# Side-chain substitutions in a minibinder against shikimate kinase

Target, shikimate kinase: MAYVLVGFMGVGKTTIGNLLARKLGLKFIDIDEQIELEMNMKIKDIFEQYGETYFRTLEHNILKQHINMNIVLATGGGIIENPNNISLLKENKINIWVDTNINTVYNRIVNDVNRPNAMNKSFDAIKDLYFRRRSRYNEIAYISVNNDDELSDCVQEIHNFIIAEEGN

Starting binder: NMKEEKLKEIKSEALKLYDYAFENKLSKEETTEILDDLEDLKEKVKELGVEPRQSIYIIGLIYDQIKDVIDYYGENQ

The two are predicted to dock like this:
């Protein structure tokens, strides 16, 4: 079973996932990066050319292919939008919700020139999406960690939890 | 595991309160009722005697999230 990272966009799942995988001696996979690799396209271009429903199908297929592997698996912020993904995630044990407060998330998103769609969204639009998704992240999460401060503290907290859980 | 299943039930009830608070513009009376219901769920978690991390995960996190939603979307905010 995978160690799955979930959470809103801009919370640092990819960086945390990479560092965690190194500490555990496991392979790291980011679903969004895997989609881009397999499609030879950027996520924004997939949305633009094929639409959101098509992207959610790719996302579901990659999740299904990897969730049963012994890996660290980072997901996109919208992973919980598809009920079929929620069903898969509920069957997985170690789902880690990486959480960050709305103001920190907004600042990271608005300053990220590599996320053009997010740069066009108002604070109210991002706030609405943030709060709309929180219950589903909580629903499938086994633990949550806060990444408001030092990223290394967040990684260490996750690592310590996993060691304690598996050592018993 | 009886404690783990009961915890899941309490979590489900708290998340229904969150979804209601997000989907509706709460009146002051409705806000008071939801916060009272959350205090009841908090007491149920204490009675289970679960580890503090699980208690914080269910109680503190959901409680703070509902207050954030009320602050951003509630009436007379």

The 77-residue binder met the kinase with its first and third helices. The site included the target's helical stretch from Lys127 to Glu139, the loop and strand from Ala141 to Ser144, and Trp97 and Phe161. Below, residues numbered 97 or higher belong to the target, and the rest to the binder.

All structures were computed, and each substitution's effect was inferred from modelling rather than measured. Each step began from the best design so far, called the parent.

## Step 1: Tyr72→Asn

Versus the parent, the Tyr72→Asn variant was predicted to be the weaker binder. On helix 3, Tyr72 had rested against the target's Ile102, Lys127 and Phe131. The variant could not be placed reliably, perhaps because a small amide covered too little of that surface in this background.

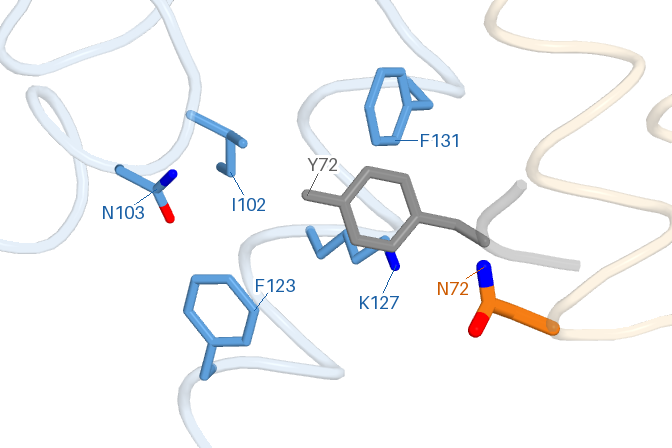
Tyr72→Asn near the target's Ile102, Lys127 and Phe131, with the old side chain gray, the new one orange and target residues blue. These views use one predicted model apiece and draw its polar contacts as dashes; only those that persist from model to model count as bonds in the text.

## Step 2: Tyr18→Trp/Arg53→Leu/Leu61→Trp/Gln65→Met

According to the model, Tyr18→Trp/Arg53→Leu/Leu61→Trp/Gln65→Met likely diminished binding. Tyr18, on helix 1, had hydrogen-bonded to the backbone of the target's Phe131. On helix 3, Arg53 had touched Phe161, while Leu61 and Gln65 met Trp97. No dependable complex emerged. The bulky tryptophans may have crowded the interface, but no substitution could be singled out.

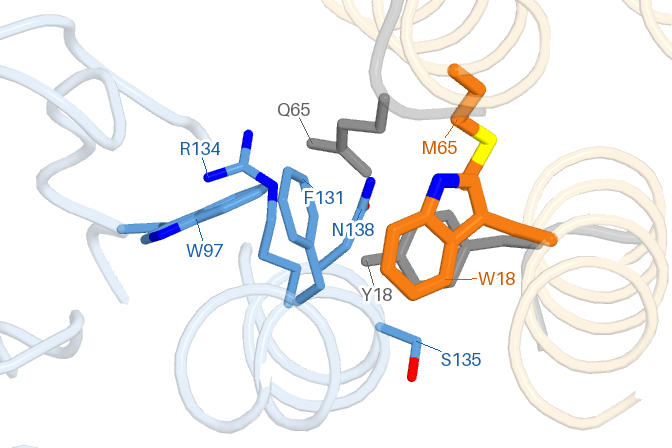
Tyr18→Trp and Gln65→Met, overlaid on the parent's pose, near the target's Trp97, Phe131 and Arg134.

## Step 3: Glu30→Gln/Glu51→Lys/Gln54→Arg/Tyr72→Asn

Introducing Glu30→Gln/Glu51→Lys/Gln54→Arg/Tyr72→Asn gave a stronger predicted binder, which became the parent. Positions 30, 51 and 54 had made no consistent target contact. Gln30, on helix 2, still made none, and Lys51, in a loop, only grazed Asn168. Arg54, on helix 3, now lay against Tyr142 and hydrogen-bonded to its backbone. Asn72 kept the Phe131 contact and hydrogen-bonded to Lys127.

Because Tyr72→Asn had fared worse alone, the gain presumably depended on its companions. Arginine's long reach made Arg54 a plausible contributor, though this step did not isolate it.

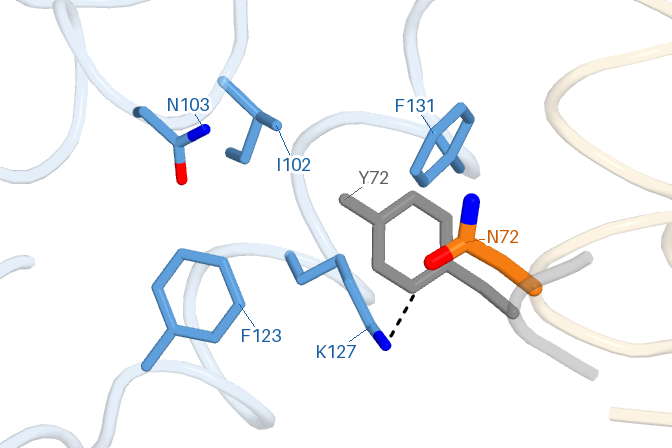
Tyr72→Asn near the target's Ile102, Lys127 and Phe131.

## Step 4: Leu15→Ile

With Leu15→Ile, the binder was predicted to hold the target far more tightly, and the substitution was kept. On helix 1, Leu15 had touched the target's Ser135, Asn138 and Glu139. Ile15 centred on Asn138, while Tyr18 gained packing against Arg134 and Leu61 against Asn138. Isoleucine branches closer to the backbone, and that shape may have let neighbouring side chains settle better.

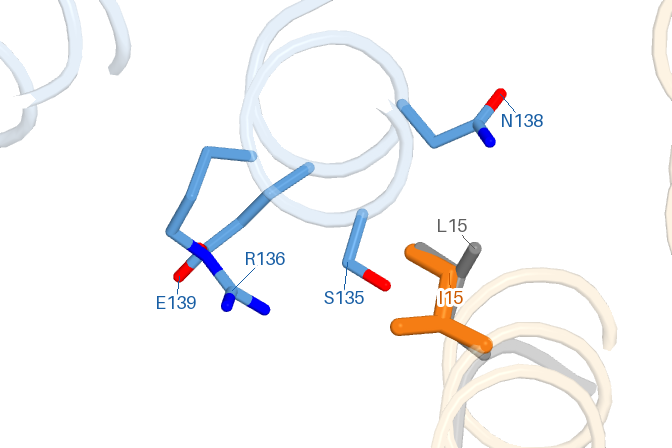
Leu15→Ile near the target's Ser135, Asn138 and Glu139.

## Step 5: Arg53→Ala

The Arg53→Ala variant probably bound better, by the model's estimate, and became the parent. Arg53 had formed a salt bridge with the target's Glu157 and leaned on Phe161. Alanine kept only the Phe161 contact. Exposed salt bridges often contribute little, and alanine suits a helix without having a flexible side chain to immobilise, which may explain the gain.

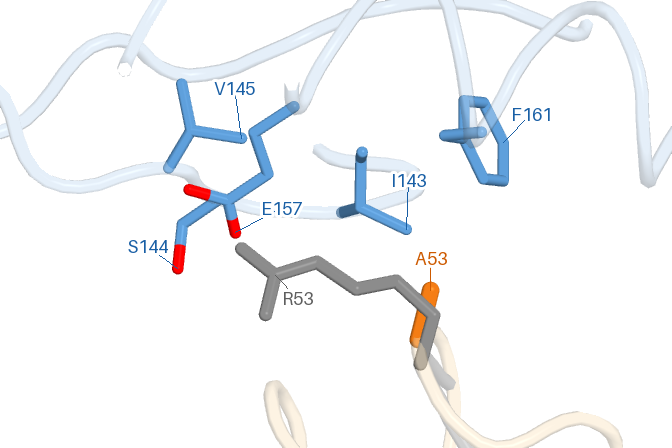
Arg53→Ala near the target's Glu157 and Phe161.

## Step 6: Phe22→Ile/Arg54→Glu/Tyr57→Trp/Asn72→Tyr

Carrying Phe22→Ile/Arg54→Glu/Tyr57→Trp/Asn72→Tyr, the binder was expected to be much weaker than the parent. Phe22 had packed against the target's Phe131 and Arg132, Arg54 against Tyr142, and Asn72 against Phe131. Tyr57, on helix 3, had covered Trp97 and Ala141 through Ser144 and hydrogen-bonded to Asn138. With so much altered and no trustworthy pose, the causes could not be separated.

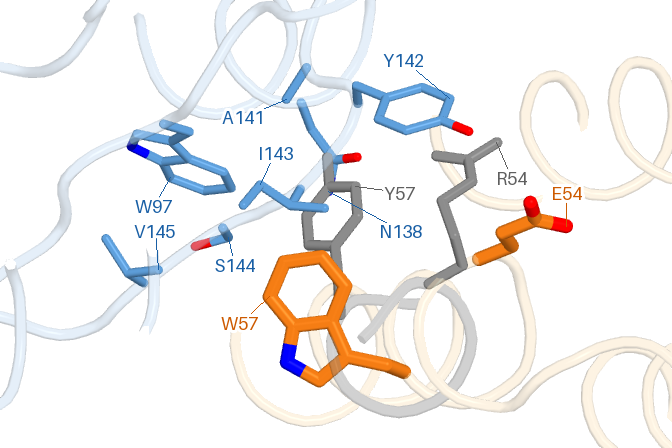
Tyr57→Trp and Arg54→Glu near the target's Trp97, Asn138 and Tyr142.

## Step 7: Asp71→Lys

Against the parent, the Asp71→Lys variant was predicted to be the weaker binder. Neither side chain at this helix 3 position contacted the target consistently, yet Tyr18 and Asp68 lost their packing against its Phe131. The charge reversal may have acted indirectly; the contacts did not show how.

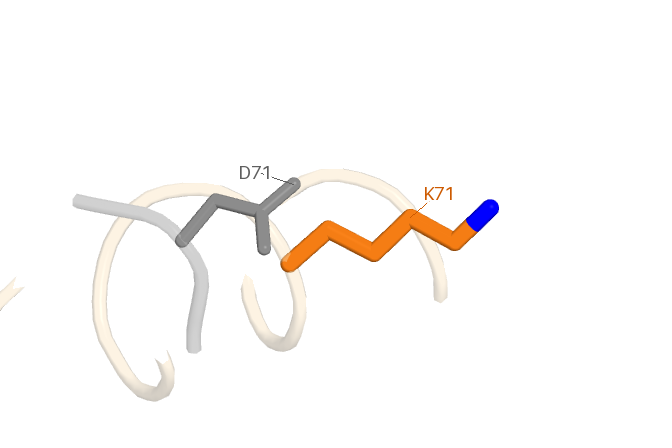
Asp71→Lys, with no target residue close enough to be drawn.

## Step 8: Phe22→Leu

From the modelling, Phe22→Leu likely weakened binding sharply. Leucine at this helix 1 position still met the target's Phe131 and Arg132. Elsewhere, Lys11 gained packing against Asn138 and Glu139, and Asn72 a backbone hydrogen bond to Lys127, but Tyr57 lost contact with Trp97, Ala141 and Tyr142. A flat ring can pair with both phenylalanine and arginine, and may have seated the binder in a way leucine could not.

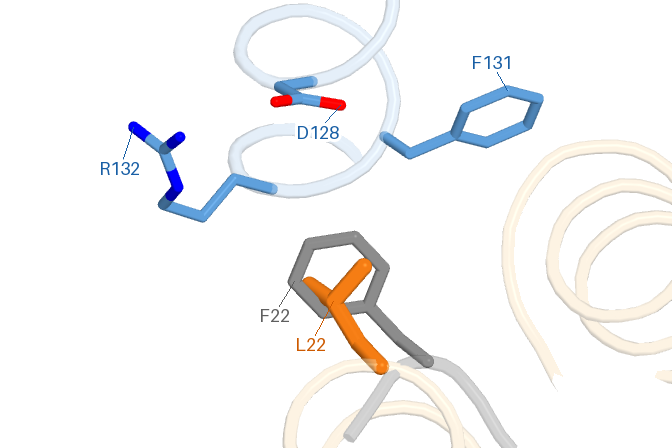
Phe22→Leu near the target's Phe131 and Arg132.

## Step 9: Phe22→Lys

Swapping in Phe22→Lys left a much weaker predicted binder. The ring that had met the target's Phe131 and Arg132 was gone, and the binder's placement became uncertain. A positive charge beside Arg132 may have hurt, but uncharged leucine had also fared badly, suggesting that the ring itself mattered.

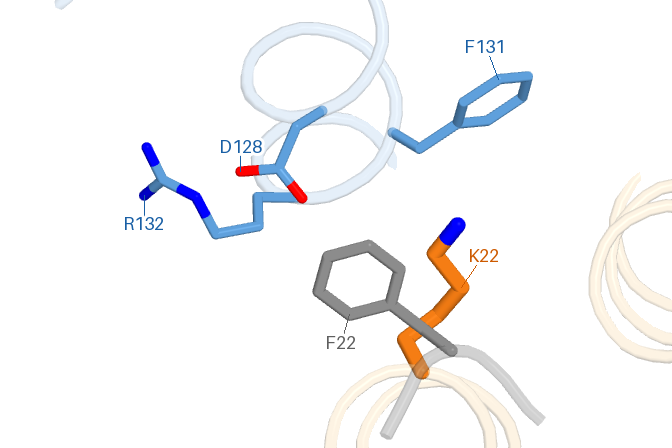
Phe22→Lys near the target's Asp128, Phe131 and Arg132.

## Step 10: Asp19→Asn/Arg54→Gln/Tyr57→Phe/Asn72→Gln

With Asp19→Asn/Arg54→Gln/Tyr57→Phe/Asn72→Gln, computed binding was far looser than the parent's. Asp19, on helix 1, had hydrogen-bonded to the target's Ser135 and formed a salt bridge with Arg136, which neutral asparagine cannot do. The set also removed Tyr57's hydroxyl, shortened the side chain reaching Tyr142 and lengthened one beside Phe131. No reliable pose resulted, and any of these could have contributed.

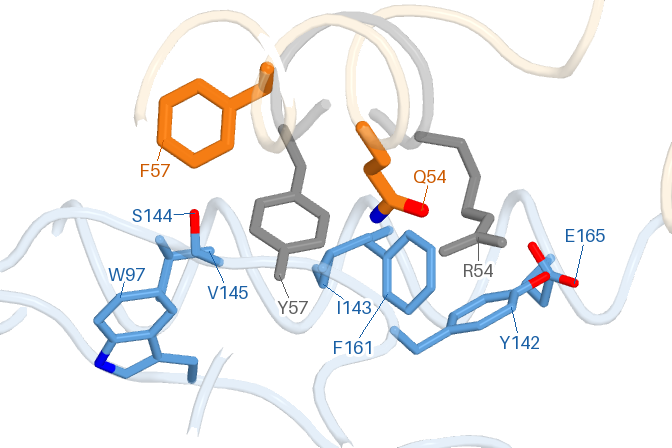
Tyr57→Phe and Arg54→Gln, overlaid on the parent's pose, near the target's Trp97, Tyr142 and Ile143.

## Step 11: Asp37→Lys/Lys51→Phe/Arg54→Gln/Ile58→Met

The Asp37→Lys/Lys51→Phe/Arg54→Gln/Ile58→Met variant was modelled as binding much worse. Asp37 on helix 2 and Ile58 on helix 3 had lacked consistent target contacts, and Lys51 had only brushed Ala164, Glu165 and Asn168. The model found no convincing complex. Arg54, bonded to Tyr142, was the likeliest suspect, though the others could have mattered.

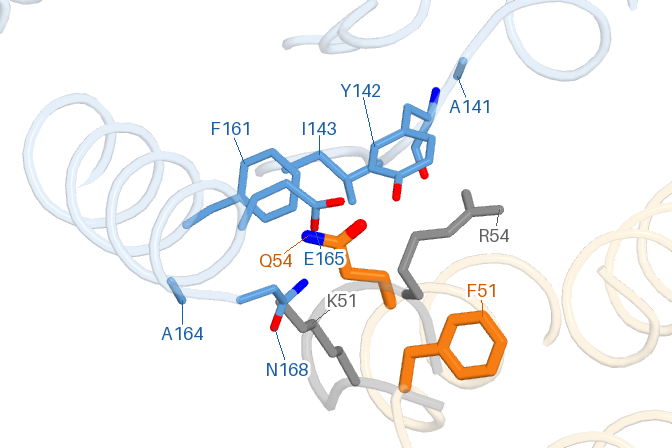
Arg54→Gln and Lys51→Phe, overlaid on the parent's pose, near the target's Tyr142, Glu165 and Asn168.

## Step 12: Glu4→Phe

Carrying Glu4→Phe, the binder was predicted to be far weaker than the parent. Glu4, early in helix 1, had just brushed the target's Tyr142, and phenylalanine found no lasting partner. Ile15 gained contact with Ser135, and Ile62 with Asn138. Arg54 gained a salt bridge with Glu165 but lost its Tyr142 hydrogen bond, while Ala53 left Phe161 and Tyr57 left Trp97. Why so peripheral a substitution caused this rearrangement was unclear.

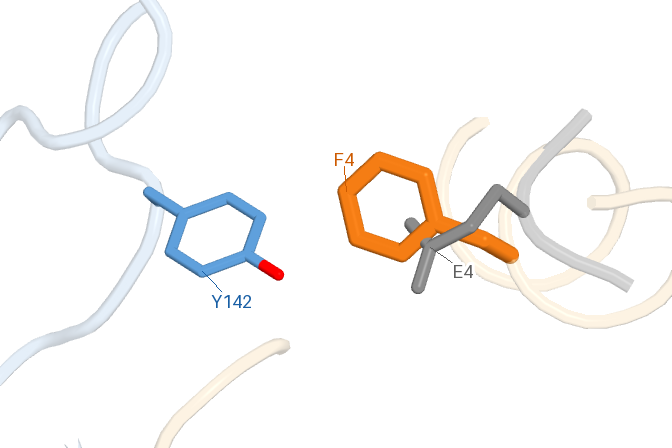
Glu4→Phe near the target's Tyr142.

## Step 13: Glu4→Gln/Asp19→Arg/Val69→Thr/Asn72→Gly

Relative to the parent, the Glu4→Gln/Asp19→Arg/Val69→Thr/Asn72→Gly variant was a much weaker predicted binder. Glu4 had been marginal, but Asp19 had paired with the target's Arg136, and Val69 and Asn72 had packed against Phe131. The variant had no dependable pose. Repulsion between Arg19 and Arg136 and poorer coverage of Phe131 were both plausible, and neither was isolated.

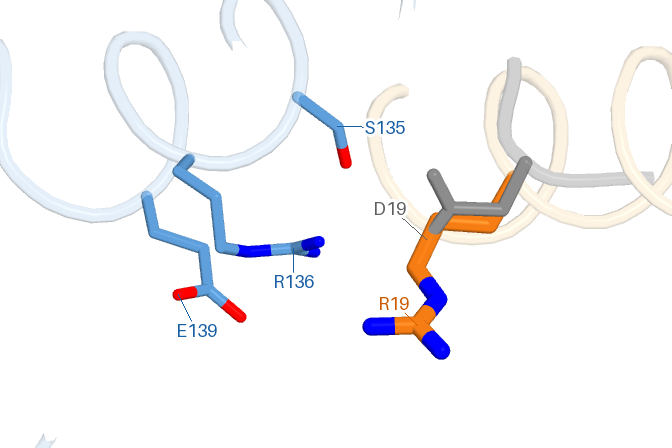
Asp19→Arg, overlaid on the parent's pose, near the target's Ser135, Arg136 and Glu139.

## Step 14: Tyr73→Gln

By the model's account, Tyr73→Gln likely reduced binding greatly. Late in helix 3, Tyr73 had packed against the target's Phe131 and hydrogen-bonded to Asp128. The variant could not be positioned with confidence. Glutamine can donate hydrogen bonds, but probably lacked the reach and flat surface to do both jobs.

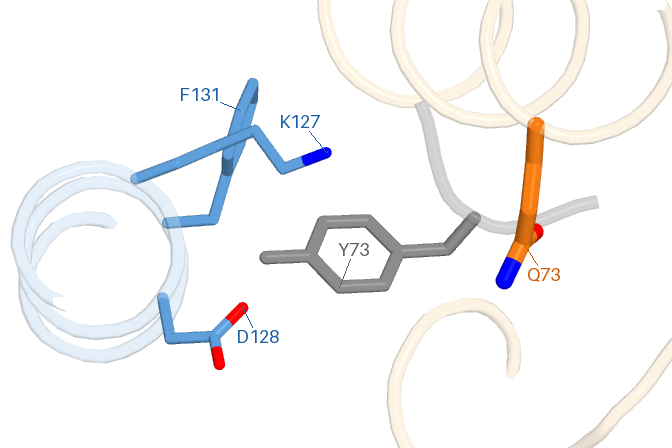
Tyr73→Gln, overlaid on the parent's pose, near the target's Asp128 and Phe131.

## Step 15: Arg54→Glu

Introducing Arg54→Glu produced a far weaker predicted binder. Arg54 had lain against the target's Tyr142 and hydrogen-bonded to its backbone; with glutamate, no reliable complex formed. Glutamate is shorter, cannot donate that bond and may have been repelled by Glu165. Both sets containing Arg54→Gln had also fared badly, consistent with a preference for arginine's length and charge.

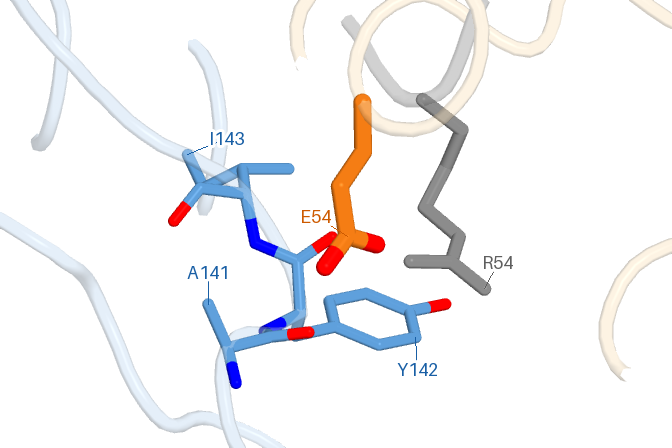
Arg54→Glu, overlaid on the parent's pose, near the target's Ala141, Tyr142 and Ile143.

## Step 16: Tyr18→Met

With Tyr18→Met, the binder was expected to hold the target much more loosely. Tyr18 had packed against the target's Phe131 and Ser135 and hydrogen-bonded to the Phe131 backbone. The variant's position was left uncertain. Methionine lacks the ring and hydroxyl, and the tryptophan in step 2 also lacked the hydroxyl, so tyrosine's particular geometry may have mattered.

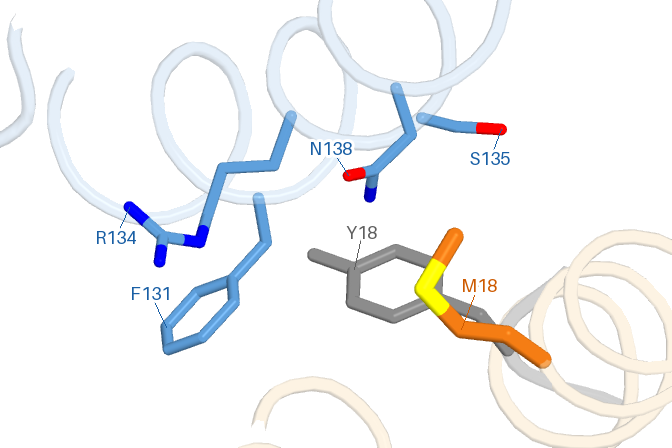
Tyr18→Met, overlaid on the parent's pose, near the target's Phe131 and Ser135.

## Step 17: Gln65→Arg

The Gln65→Arg variant bound far worse in the model. Gln65 had packed against the target's Trp97 and Arg134 and hydrogen-bonded to Asn138, whereas Arg65 kept no consistent contact. The binder shifted, and Tyr57 lost its Asn138 hydrogen bond and its packing against Ala141 and Tyr142. A longer, positive side chain probably fitted poorly beside Arg134.

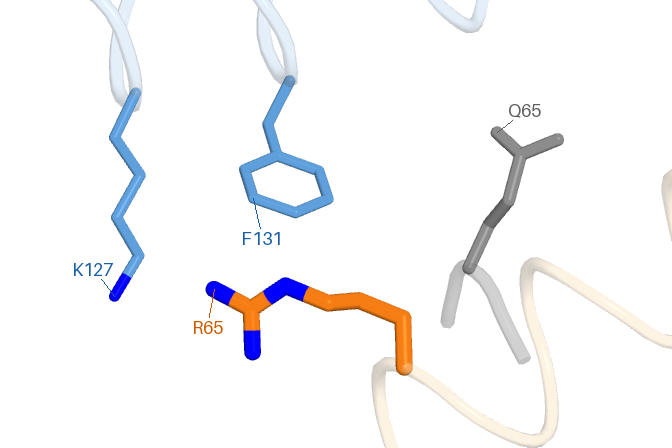
Gln65→Arg, with the parent overlaid on the new pose, near the target's Lys127 and Phe131.

## The best design

The best design came from step 5 and carried Leu15→Ile/Glu30→Gln/Glu51→Lys/Arg53→Ala/Gln54→Arg/Tyr72→Asn. It was predicted to bind far better than the starting design, with a confidently modelled interface.

Final binder: NMKEEKLKEIKSEAIKLYDYAFENKLSKEQTTEILDDLEDLKEKVKELGVKPARSIYIIGLIYDQIKDVIDNYGENQ

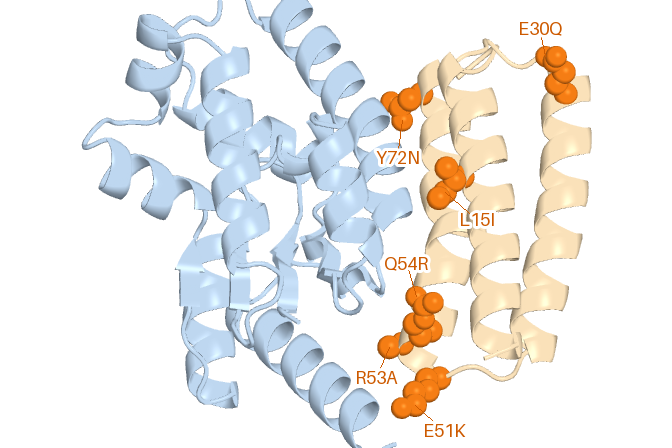
The final complex, with the target pale blue, the binder pale orange and side chains that differ from the start as orange spheres.

## What the predictions favor

Around the target's Phe131, the predictions favored aromatic binder residues: Phe22, which also met Arg132; Tyr18, bonded to the Phe131 backbone; and Tyr73, bonded to Asp128. Asp68, Val69 and Asn72 completed this patch, although Asn72 was accepted only alongside other substitutions.

Near the target's Asn138, they favored isoleucine over leucine at binder position 15, and neutral glutamine over arginine at 65. Further along, they favored Arg54 reaching Tyr142 and a small Ala53 against Phe161. Tyr57 spanned Trp97 through to the Ala141–Ser144 segment, Asp19 paired with Arg136, and Lys11 bonded to the backbone of Asn138 and Ala141, but none of these was tested alone.

The predictions argued against removing the rings at 18, 22 or 73, or putting a negative charge at 54. They also disfavored phenylalanine at 4 and lysine at 71, so positions with little target contact should not be assumed free to change.